Scientist: The target is a PARP catalytic domain-containing protein from Scleractinia: MKGGHQYHRPYGWNRIALKVVRKFGYNEWLGPNGIRTEGAPNEWAVSYHGTAIENADKIIKEGYKPGPRAAYGKGIYSSPNIEMVENHYAQQFDHKGKRYLIAFQNRVNPDRIKIISAEKTGVGADYWLTQKGEIRPYGVLIKEVK

The starting antibody Fv, numbered sequentially along each chain, is: VH: QVQLQESGPGLVKPSETLSLTCTVSGGSISSSSYSWGWIRQPPGKGLEWIGSINYKGATSYNPSLKSRVTISVDTSKNQFSLKMNSMTAADTAVYYCARLRLKAENPDYFRLIQYFDYWGQGTLVTVSS VL: QSALTQPPSVSGAPGQRVAISCTGSSANIGDGNYVHWYQQLPRTAPKLLIYGNNKRPSGVPDRFSGSQSGTSASLVITGLQPEDEADYFCQSDDYTEGRKVFGTGTKVTVL

Predicted starting complex, target first:
Amino acid sequence: MKGGHQYHRPYGWNRIALKVVRKFGYNEWLGPNGIRTEGAPNEWAVSYHGTAIENADKIIKEGYKPGPRAAYGKGIYSSPNIEMVENHYAQQFDHKGKRYLIAFQNRVNPDRIKIISAEKTGVGADYWLTQKGEIRPYGVLIKEVK
Amino acid sequence: QVQLQESGPGLVKPSETLSLTCTVSGGSISSSSYSWGWIRQPPGKGLEWIGSINYKGATSYNPSLKSRVTISVDTSKNQFSLKMNSMTAADTAVYYCARLRLKAENPDYFRLIQYFDYWGQGTLVTVSS
Amino acid sequence: QSALTQPPSVSGAPGQRVAISCTGSSANIGDGNYVHWYQQLPRTAPKLLIYGNNKRPSGVPDRFSGSQSGTSASLVITGLQPEDEADYFCQSDDYTEGRKVFGTGTKVTVL
Repeated sequence: MKGGHQYHRPYGWNRIALKVVRKFGYNEWLGPNGIRTEGAPNEWAVSYHGTAIENADKIIKEGYKPGPRAAYGKGIYSSPNIEMVENHYAQQFDHKGKRYLIAFQNRVNPDRIKIISAEKTGVGADYWLTQKGEIRPYGVLIKEVK
Repeated sequence: QVQLQESGPGLVKPSETLSLTCTVSGGSISSSSYSWGWIRQPPGKGLEWIGSINYKGATSYNPSLKSRVTISVDTSKNQFSLKMNSMTAADTAVYYCARLRLKAENPDYFRLIQYFDYWGQGTLVTVSS
Repeated sequence: QSALTQPPSVSGAPGQRVAISCTGSSANIGDGNYVHWYQQLPRTAPKLLIYGNNKRPSGVPDRFSGSQSGTSASLVITGLQPEDEADYFCQSDDYTEGRKVFGTGTKVTVL
């Protein structure tokens, strides 16, 4: 559990941590002293966001931006379910003759999540809708497609 | 070529439970690209979505039917099934199974294009004493 | 309720153009949801004709085209052929209710 929500560990993915301290200030949203501690006050929840490789650099440099009007409202969409993100949203890219998937691992303010339930999404997982500043990428996930 | 075939009784008594099975051939039901749906059409009328299921068993139901519908999947048999309780004459219809294609056009918005790309032939279910 | 509105019938002579409207609401088509079209020949199952507003699957002739604007969508058949005589249904998602909604259906008659 992270920030009062189930933490879905990204099994099978390699994680590259982002240097978020310089971009977003102090790491209190990760828990005390930036250390992952379950149940800590003000700890943010974990979500995932699939994207295309050409967008990843922009997300790293500028953070998330709300997209055009989407089905459940304007904002930044993510999901706590890494498997659903892998299956539907992480786009493949080629690098040195191999294929990879890319996704972002985020921390999300649990007090500011609009949850669209799995029953409404139709993909077997919840969507989390947040506004700018309430979701922060803190890791890049890379998985080889074999 | 993927093919879907409905099977089950064509006659159901009022208040009883309808049980239908859809057998998928020419492709695997165990795919994250697809969900599997049931749609019905009363004689001479339009189409009504009943519900859908993915290979991991996650369901979505038409809210107007949800209280009496159960959809299940059996990946080992490459099949999915419909149970509908408390049948009445108003439930007389042709029942179709169909493959629901899920396609992300823009992953940043979490919007999927969701459409039925292959349909079974349909099976008429009559509810009569 | 929960249905997209279509005209009950349209007709045209061979070679002519017909258009079928599909009207929804801000909760479905007007919310940016995609519209799909199905053709149902007499006593057969529906068959996918157009998906994602305007995309044709392989094997569908280019005389079928779709478009979407605002809360409405349109299917256009140019060069109408006798084999186009069928029922046509639009379909979209209604995320307010978490359901898939079909149109009321349009019978195309070829004169």

Every structure and binding effect we discuss is computed, not measured.

What does heavy-chain Phe110Tyr do?

Colleague: This CDR-H3 phenylalanine nestles among target Tyr77, Ser78, Ser79, Met84, Tyr89 and Tyr127. Predicted affinity decreases, so the starting design remains the template. No reliable pose emerges, but the pocket may lack room for a hydroxyl.

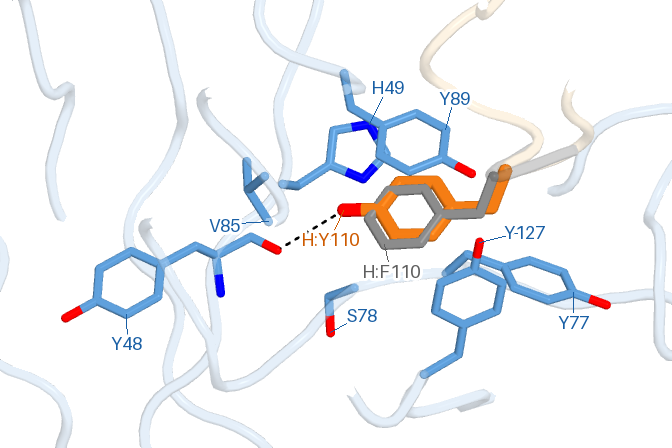
Heavy-chain Phe110Tyr near target Tyr77, Tyr89 and Tyr127, with the old side chain gray, the new orange and target residues blue. Only one of the repeated predictions is pictured each time, with dashes for its possible hydrogen bonds; the text follows the consensus of the predictions, so the two can differ.

Scientist: And heavy-chain Pro107Gly with Leu112Pro?

Colleague: In CDR-H3, the original proline touches target Thr51, Tyr89 and Gln91, and the leucine touches Tyr89 and Val123. The mutant underperforms in silico and is dropped. Its pose is uncertain; either mutation could disturb the loop's shape.

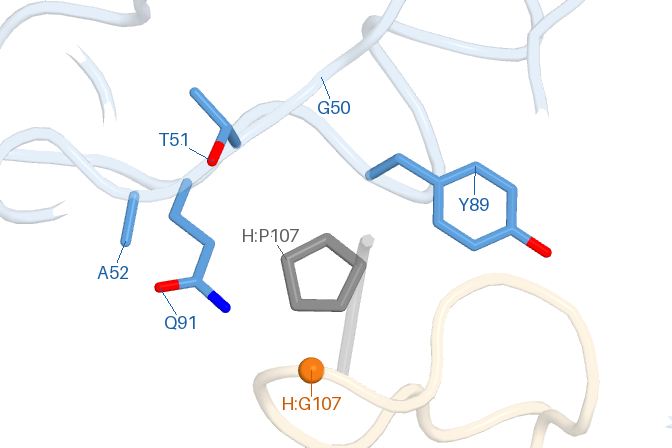
Heavy-chain Pro107Gly laid onto the template's pose, near target Thr51, Tyr89 and Gln91.

Scientist: What about heavy-chain Ser32Arg with Gln114Arg?

Colleague: Ser32 in CDR-H1 rests against target Asn87, while Gln114 in CDR-H3 grazes target Thr121. Predicted affinity increases, and this becomes the template. Arg32 forms a salt bridge with target Glu86, despite the target's positive Lys143 nearby. Arg114 hydrogen-bonds to target Tyr127 and the Thr121 backbone, and heavy-chain Tyr55 gains hydrogen bonds to target Glu83 and Asn87. Longer side chains seem to reach new polar partners, though neither mutation can be credited alone.

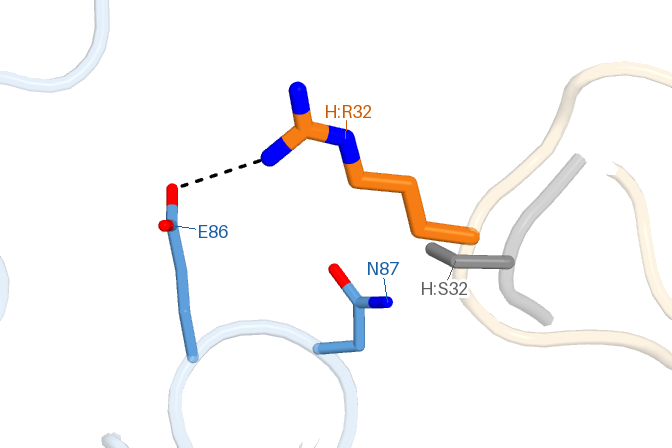
Heavy-chain Ser32Arg beside target Glu86 and Asn87.

Scientist: How does heavy-chain Asp108Ser with light-chain Tyr95His fare?

Colleague: The CDR-H3 aspartate hydrogen-bonds to target Thr51 and Asn55; the CDR-L3 tyrosine lies against target Ala71 and Tyr72. Predicted affinity is about the same, so the template stays. Serine bonds to target Thr51 and, through its backbone, His49, while histidine keeps the tyrosine's contacts. Both appear to be adequate substitutes.

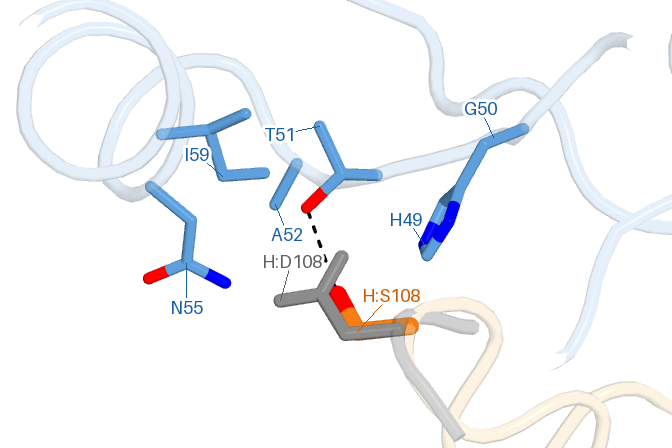
Heavy-chain Asp108Ser near target His49, Thr51 and Asn55.

Scientist: And heavy-chain Lys56Met with Phe110Ala?

Colleague: Lys56 in CDR-H2 forms a salt bridge with target Glu83, and Phe110 fills the tyrosine-lined pocket. This mutant is predicted to bind far more weakly and is discarded. The bridge disappears, alanine packs against only target Tyr77, and the pose shifts. Lost charge pairing and an emptied pocket could both contribute.

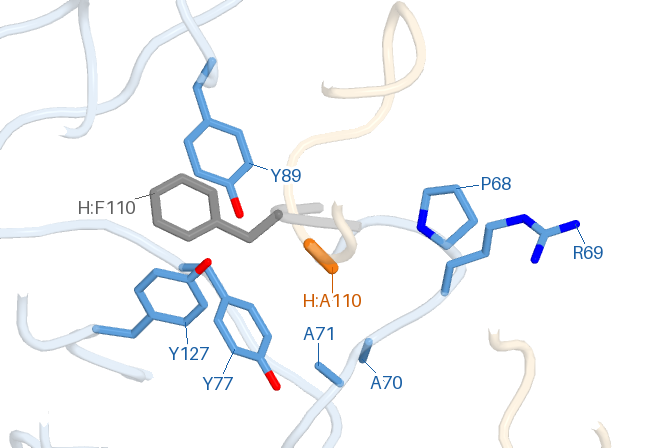
Heavy-chain Phe110Ala among target Tyr77, Tyr89 and Tyr127.

Scientist: What happens with heavy-chain Arg32Ile?

Colleague: The arginine pairs with target Glu86 and touches Asn87. Predicted affinity decreases sharply, so arginine stays. Isoleucine still touches target Asn87 and adds a backbone hydrogen bond to His88, but cannot form the salt bridge. Heavy-chain Tyr55 also loses its hydrogen bonds, probably compounding the damage.

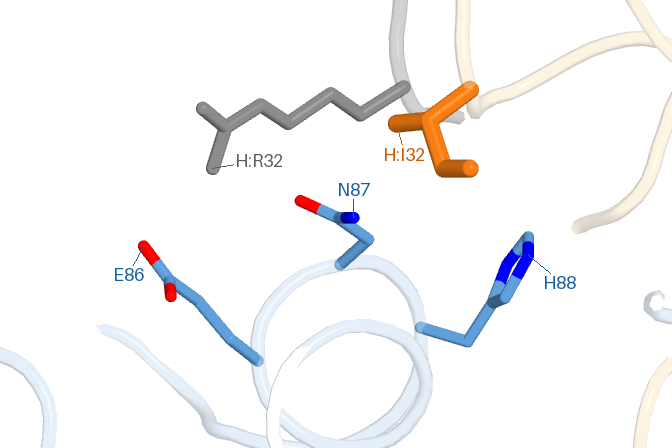
Heavy-chain Arg32Ile beside target Glu86, Asn87 and His88.

Scientist: And heavy-chain Ser35Phe?

Colleague: This CDR-H1 serine has no consistent contact with the target. The mutant outperforms the template in silico and replaces it. The ring settles against target Gly122 and Val123, probably covering nonpolar loop surface that serine cannot reach. Heavy-chain Arg32 also gains a hydrogen bond to target Asn87.

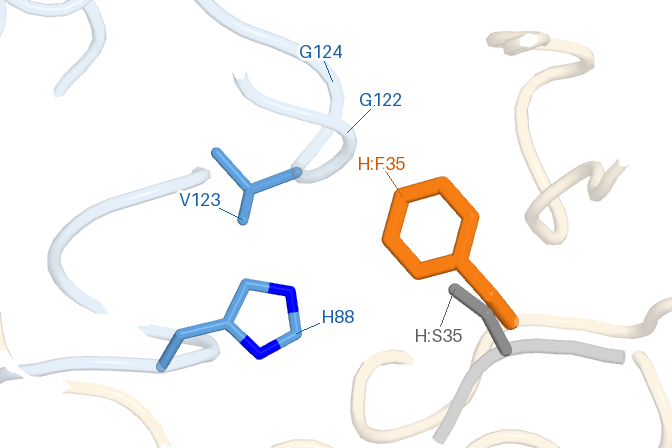
Heavy-chain Ser35Phe near target Gly122 and Val123.

Scientist: What about the reversion, heavy-chain Arg32Ser?

Colleague: Arginine now bonds to both target Glu86 and Asn87. The mutant is predicted to bind more weakly and is set aside. Serine keeps the Asn87 interactions but lacks the salt bridge, which suggests that the charge pair itself matters.

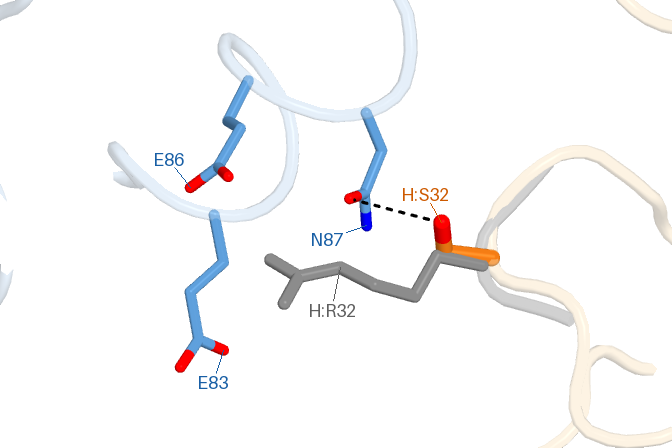
Heavy-chain Arg32Ser near target Glu83, Glu86 and Asn87.

Scientist: How about heavy-chain Phe35His with Arg114Ser?

Colleague: The phenylalanine covers target Gly122 and Val123, and the arginine bonds to target Thr121 and Tyr127. Predicted affinity decreases greatly, and the template stands. Histidine still touches Val123 and hydrogen-bonds to the Gly122 backbone, whereas serine makes no lasting contact. Losing the arginine's bonds may be costly, as may the more polar ring; this pair cannot separate them.

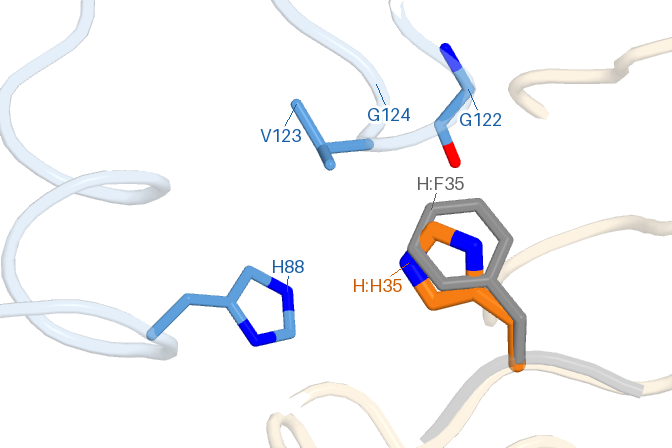
Heavy-chain Phe35His near target Gly122 and Val123.

Scientist: What does light-chain Asp31Ser do?

Colleague: This CDR-L1 aspartate forms a salt bridge with target Arg69. Predicted affinity hardly moves, and the template is retained. Serine loses the bridge and only brushes target Ala71, so this charge pair seems dispensable.

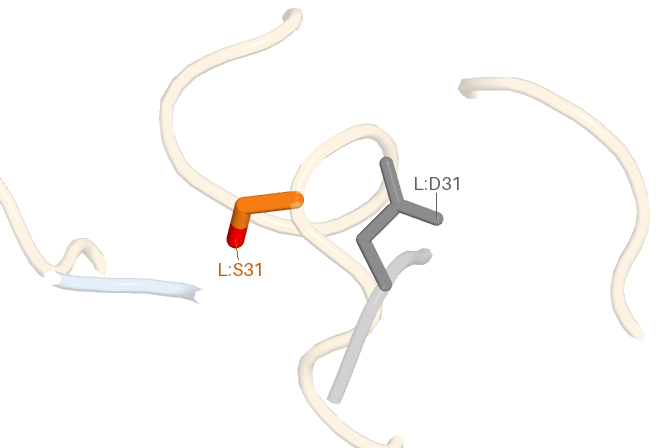
Light-chain Asp31Ser, with the template laid onto the mutant's pose.

Scientist: And heavy-chain Pro107Ala with Tyr109Trp?

Colleague: In CDR-H3, the proline meets target Tyr89 and Gln91, and the tyrosine meets Gly67 and Pro68. The mutant ties in silico and is not adopted. Alanine makes only glancing contacts, tryptophan lies against target Pro68 and Arg69, and heavy-chain Asp108 loses its hydrogen bonds. The larger ring may offset those losses, or they may matter little.

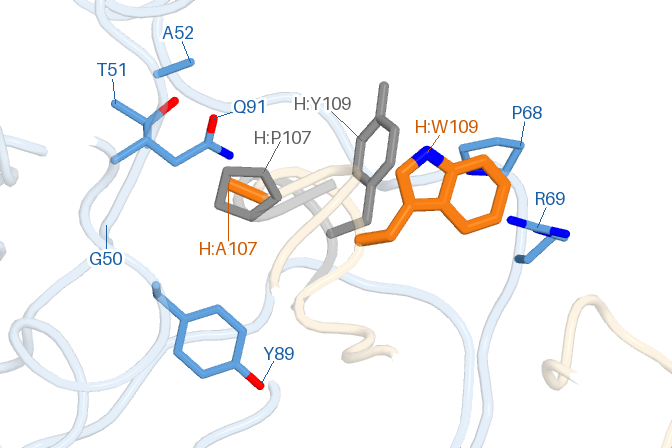
Heavy-chain Tyr109Trp and Pro107Ala near target Pro68, Arg69, Tyr89 and Gln91.

Scientist: What about light-chain Tyr95Ser?

Colleague: The tyrosine rests on target Ala71 and Tyr72. Predicted affinity holds steady, as does the template. Serine scarcely reaches either residue, implying that the ring contributes little.

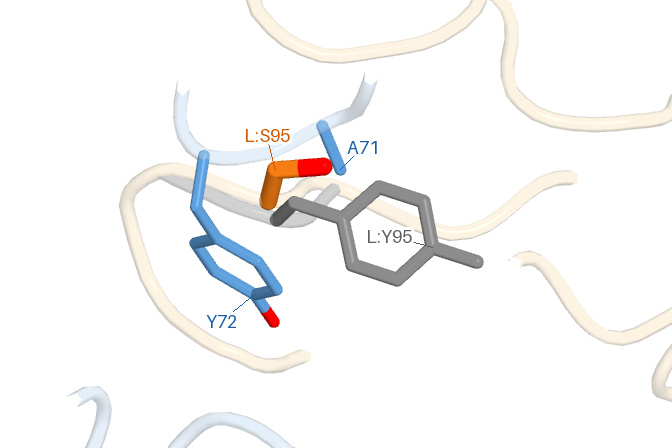
Light-chain Tyr95Ser beside target Ala71 and Tyr72.

Scientist: And light-chain Asp31Asn?

Colleague: That aspartate pairs with target Arg69. Binding is predicted to be similar, so the template stays. Asparagine touches Arg69 without a salt bridge, and its backbone hydrogen-bonds to that of target Ala71. Again, the charge appears unnecessary.

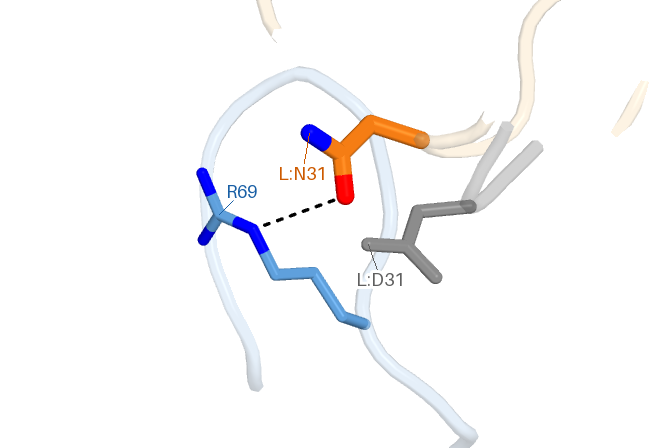
Light-chain Asp31Asn beside target Arg69.

Scientist: How does heavy-chain Leu102Ile with Arg111Ile fare?

Colleague: Both sit in CDR-H3, where the leucine contacts target His88 and Val123 and the arginine bonds to the target's Arg69 backbone. The mutant matches the template in silico without replacing it. Ile102 keeps only the His88 contact, Ile111 skims target Tyr89, and heavy-chain Arg114 loses its bond to target Tyr127. The contacts do not explain why these losses are tolerated.

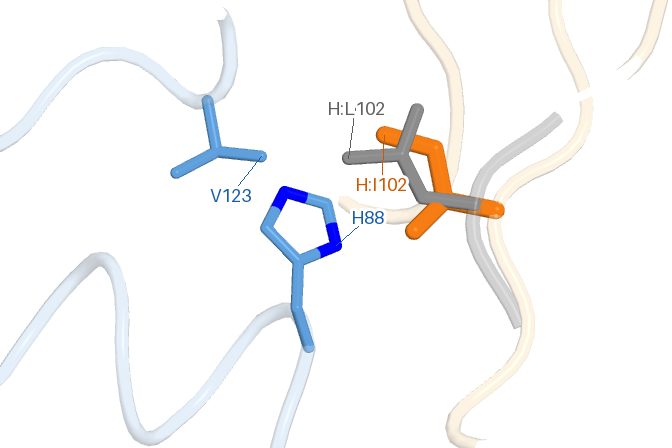
Heavy-chain Leu102Ile near target His88 and Val123.

Scientist: What happens with heavy-chain Arg32Tyr and Leu112Glu?

Colleague: The arginine engages target Glu86 and Asn87, while the leucine leans on target His88 and Tyr89. The mutant underperforms badly in silico and is dropped. Tyrosine hydrogen-bonds to target Glu83, and glutamate to target Tyr89 and Tyr127. Those bonds may not repay the lost salt bridge, the cost of placing a charge among aromatic rings, or both.

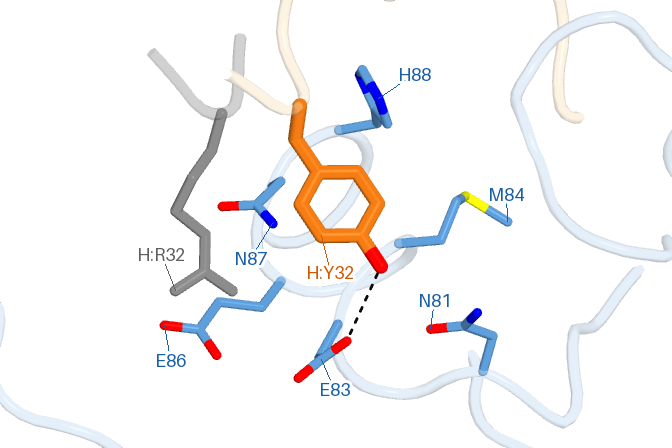
Heavy-chain Arg32Tyr near target Glu83, Glu86, Asn87 and His88.

Scientist: And light-chain Tyr34Phe with Tyr95Ser?

Colleague: Tyr34 in CDR-L1 has no stable target contact; Tyr95 meets target Ala71 and Tyr72. Predicted affinity is essentially unchanged, so neither mutation is kept. Phenylalanine also finds no partner, and here serine retains the packing. Light-chain Asp31 loses its salt bridge, consistent with a tolerant part of the interface.

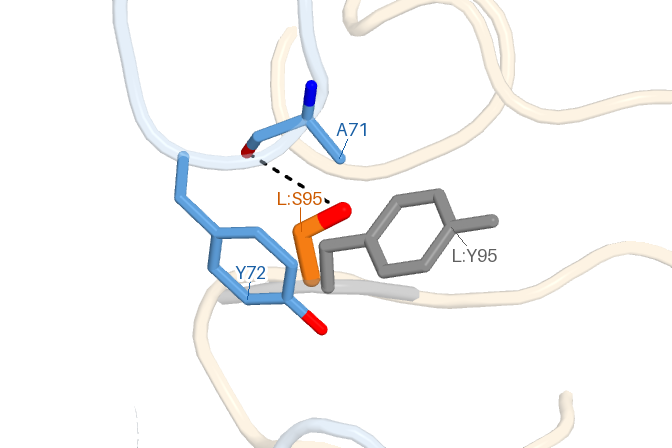
Light-chain Tyr95Ser near target Ala71 and Tyr72.

Scientist: Which design is best overall?

Colleague: The one carrying heavy-chain Ser32Arg, Ser35Phe and Gln114Arg. It is predicted to bind far more tightly than the start, with moderate confidence in the modelled interface. Its sequence is: VH: QVQLQESGPGLVKPSETLSLTCTVSGGSISSRSYFWGWIRQPPGKGLEWIGSINYKGATSYNPSLKSRVTISVDTSKNQFSLKMNSMTAADTAVYYCARLRLKAENPDYFRLIRYFDYWGQGTLVTVSS VL: QSALTQPPSVSGAPGQRVAISCTGSSANIGDGNYVHWYQQLPRTAPKLLIYGNNKRPSGVPDRFSGSQSGTSASLVITGLQPEDEADYFCQSDDYTEGRKVFGTGTKVTVL

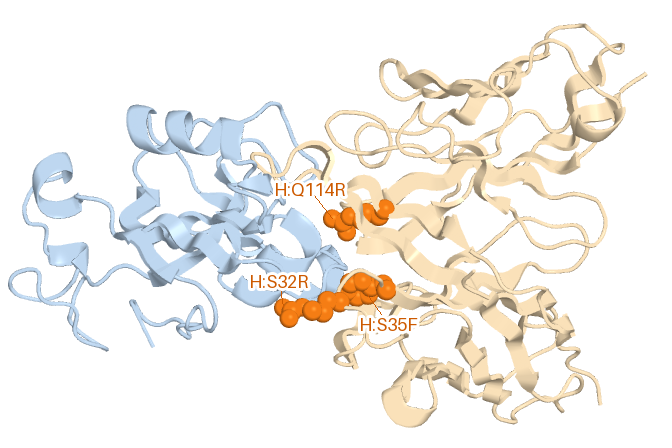
The final complex, with the target pale blue, the binder pale orange and the mutated side chains as orange spheres.

Scientist: So what does this target want from a binder?

Colleague: The predictions favor an interface carried by the heavy chain. Single mutations support arginine at heavy-chain 32 to pair with target Glu86, phenylalanine at 35 to cover target Gly122 and Val123, and phenylalanine at 110 in the tyrosine-lined pocket. Paired mutations suggest, less firmly, keeping heavy-chain Arg114 as a long hydrogen-bond donor, Lys56 opposite target Glu83, and a nonpolar Leu112 against target Tyr89.

They disfavor serine or isoleucine at heavy-chain 32 and a hydroxyl on Phe110. Emptying that pocket, adding charge at heavy-chain 112, or introducing glycine and proline into CDR-H3 also looks risky, though each comes with another mutation. Light-chain 31, 34 and 95 accept the substitutions tried, with no predicted gain.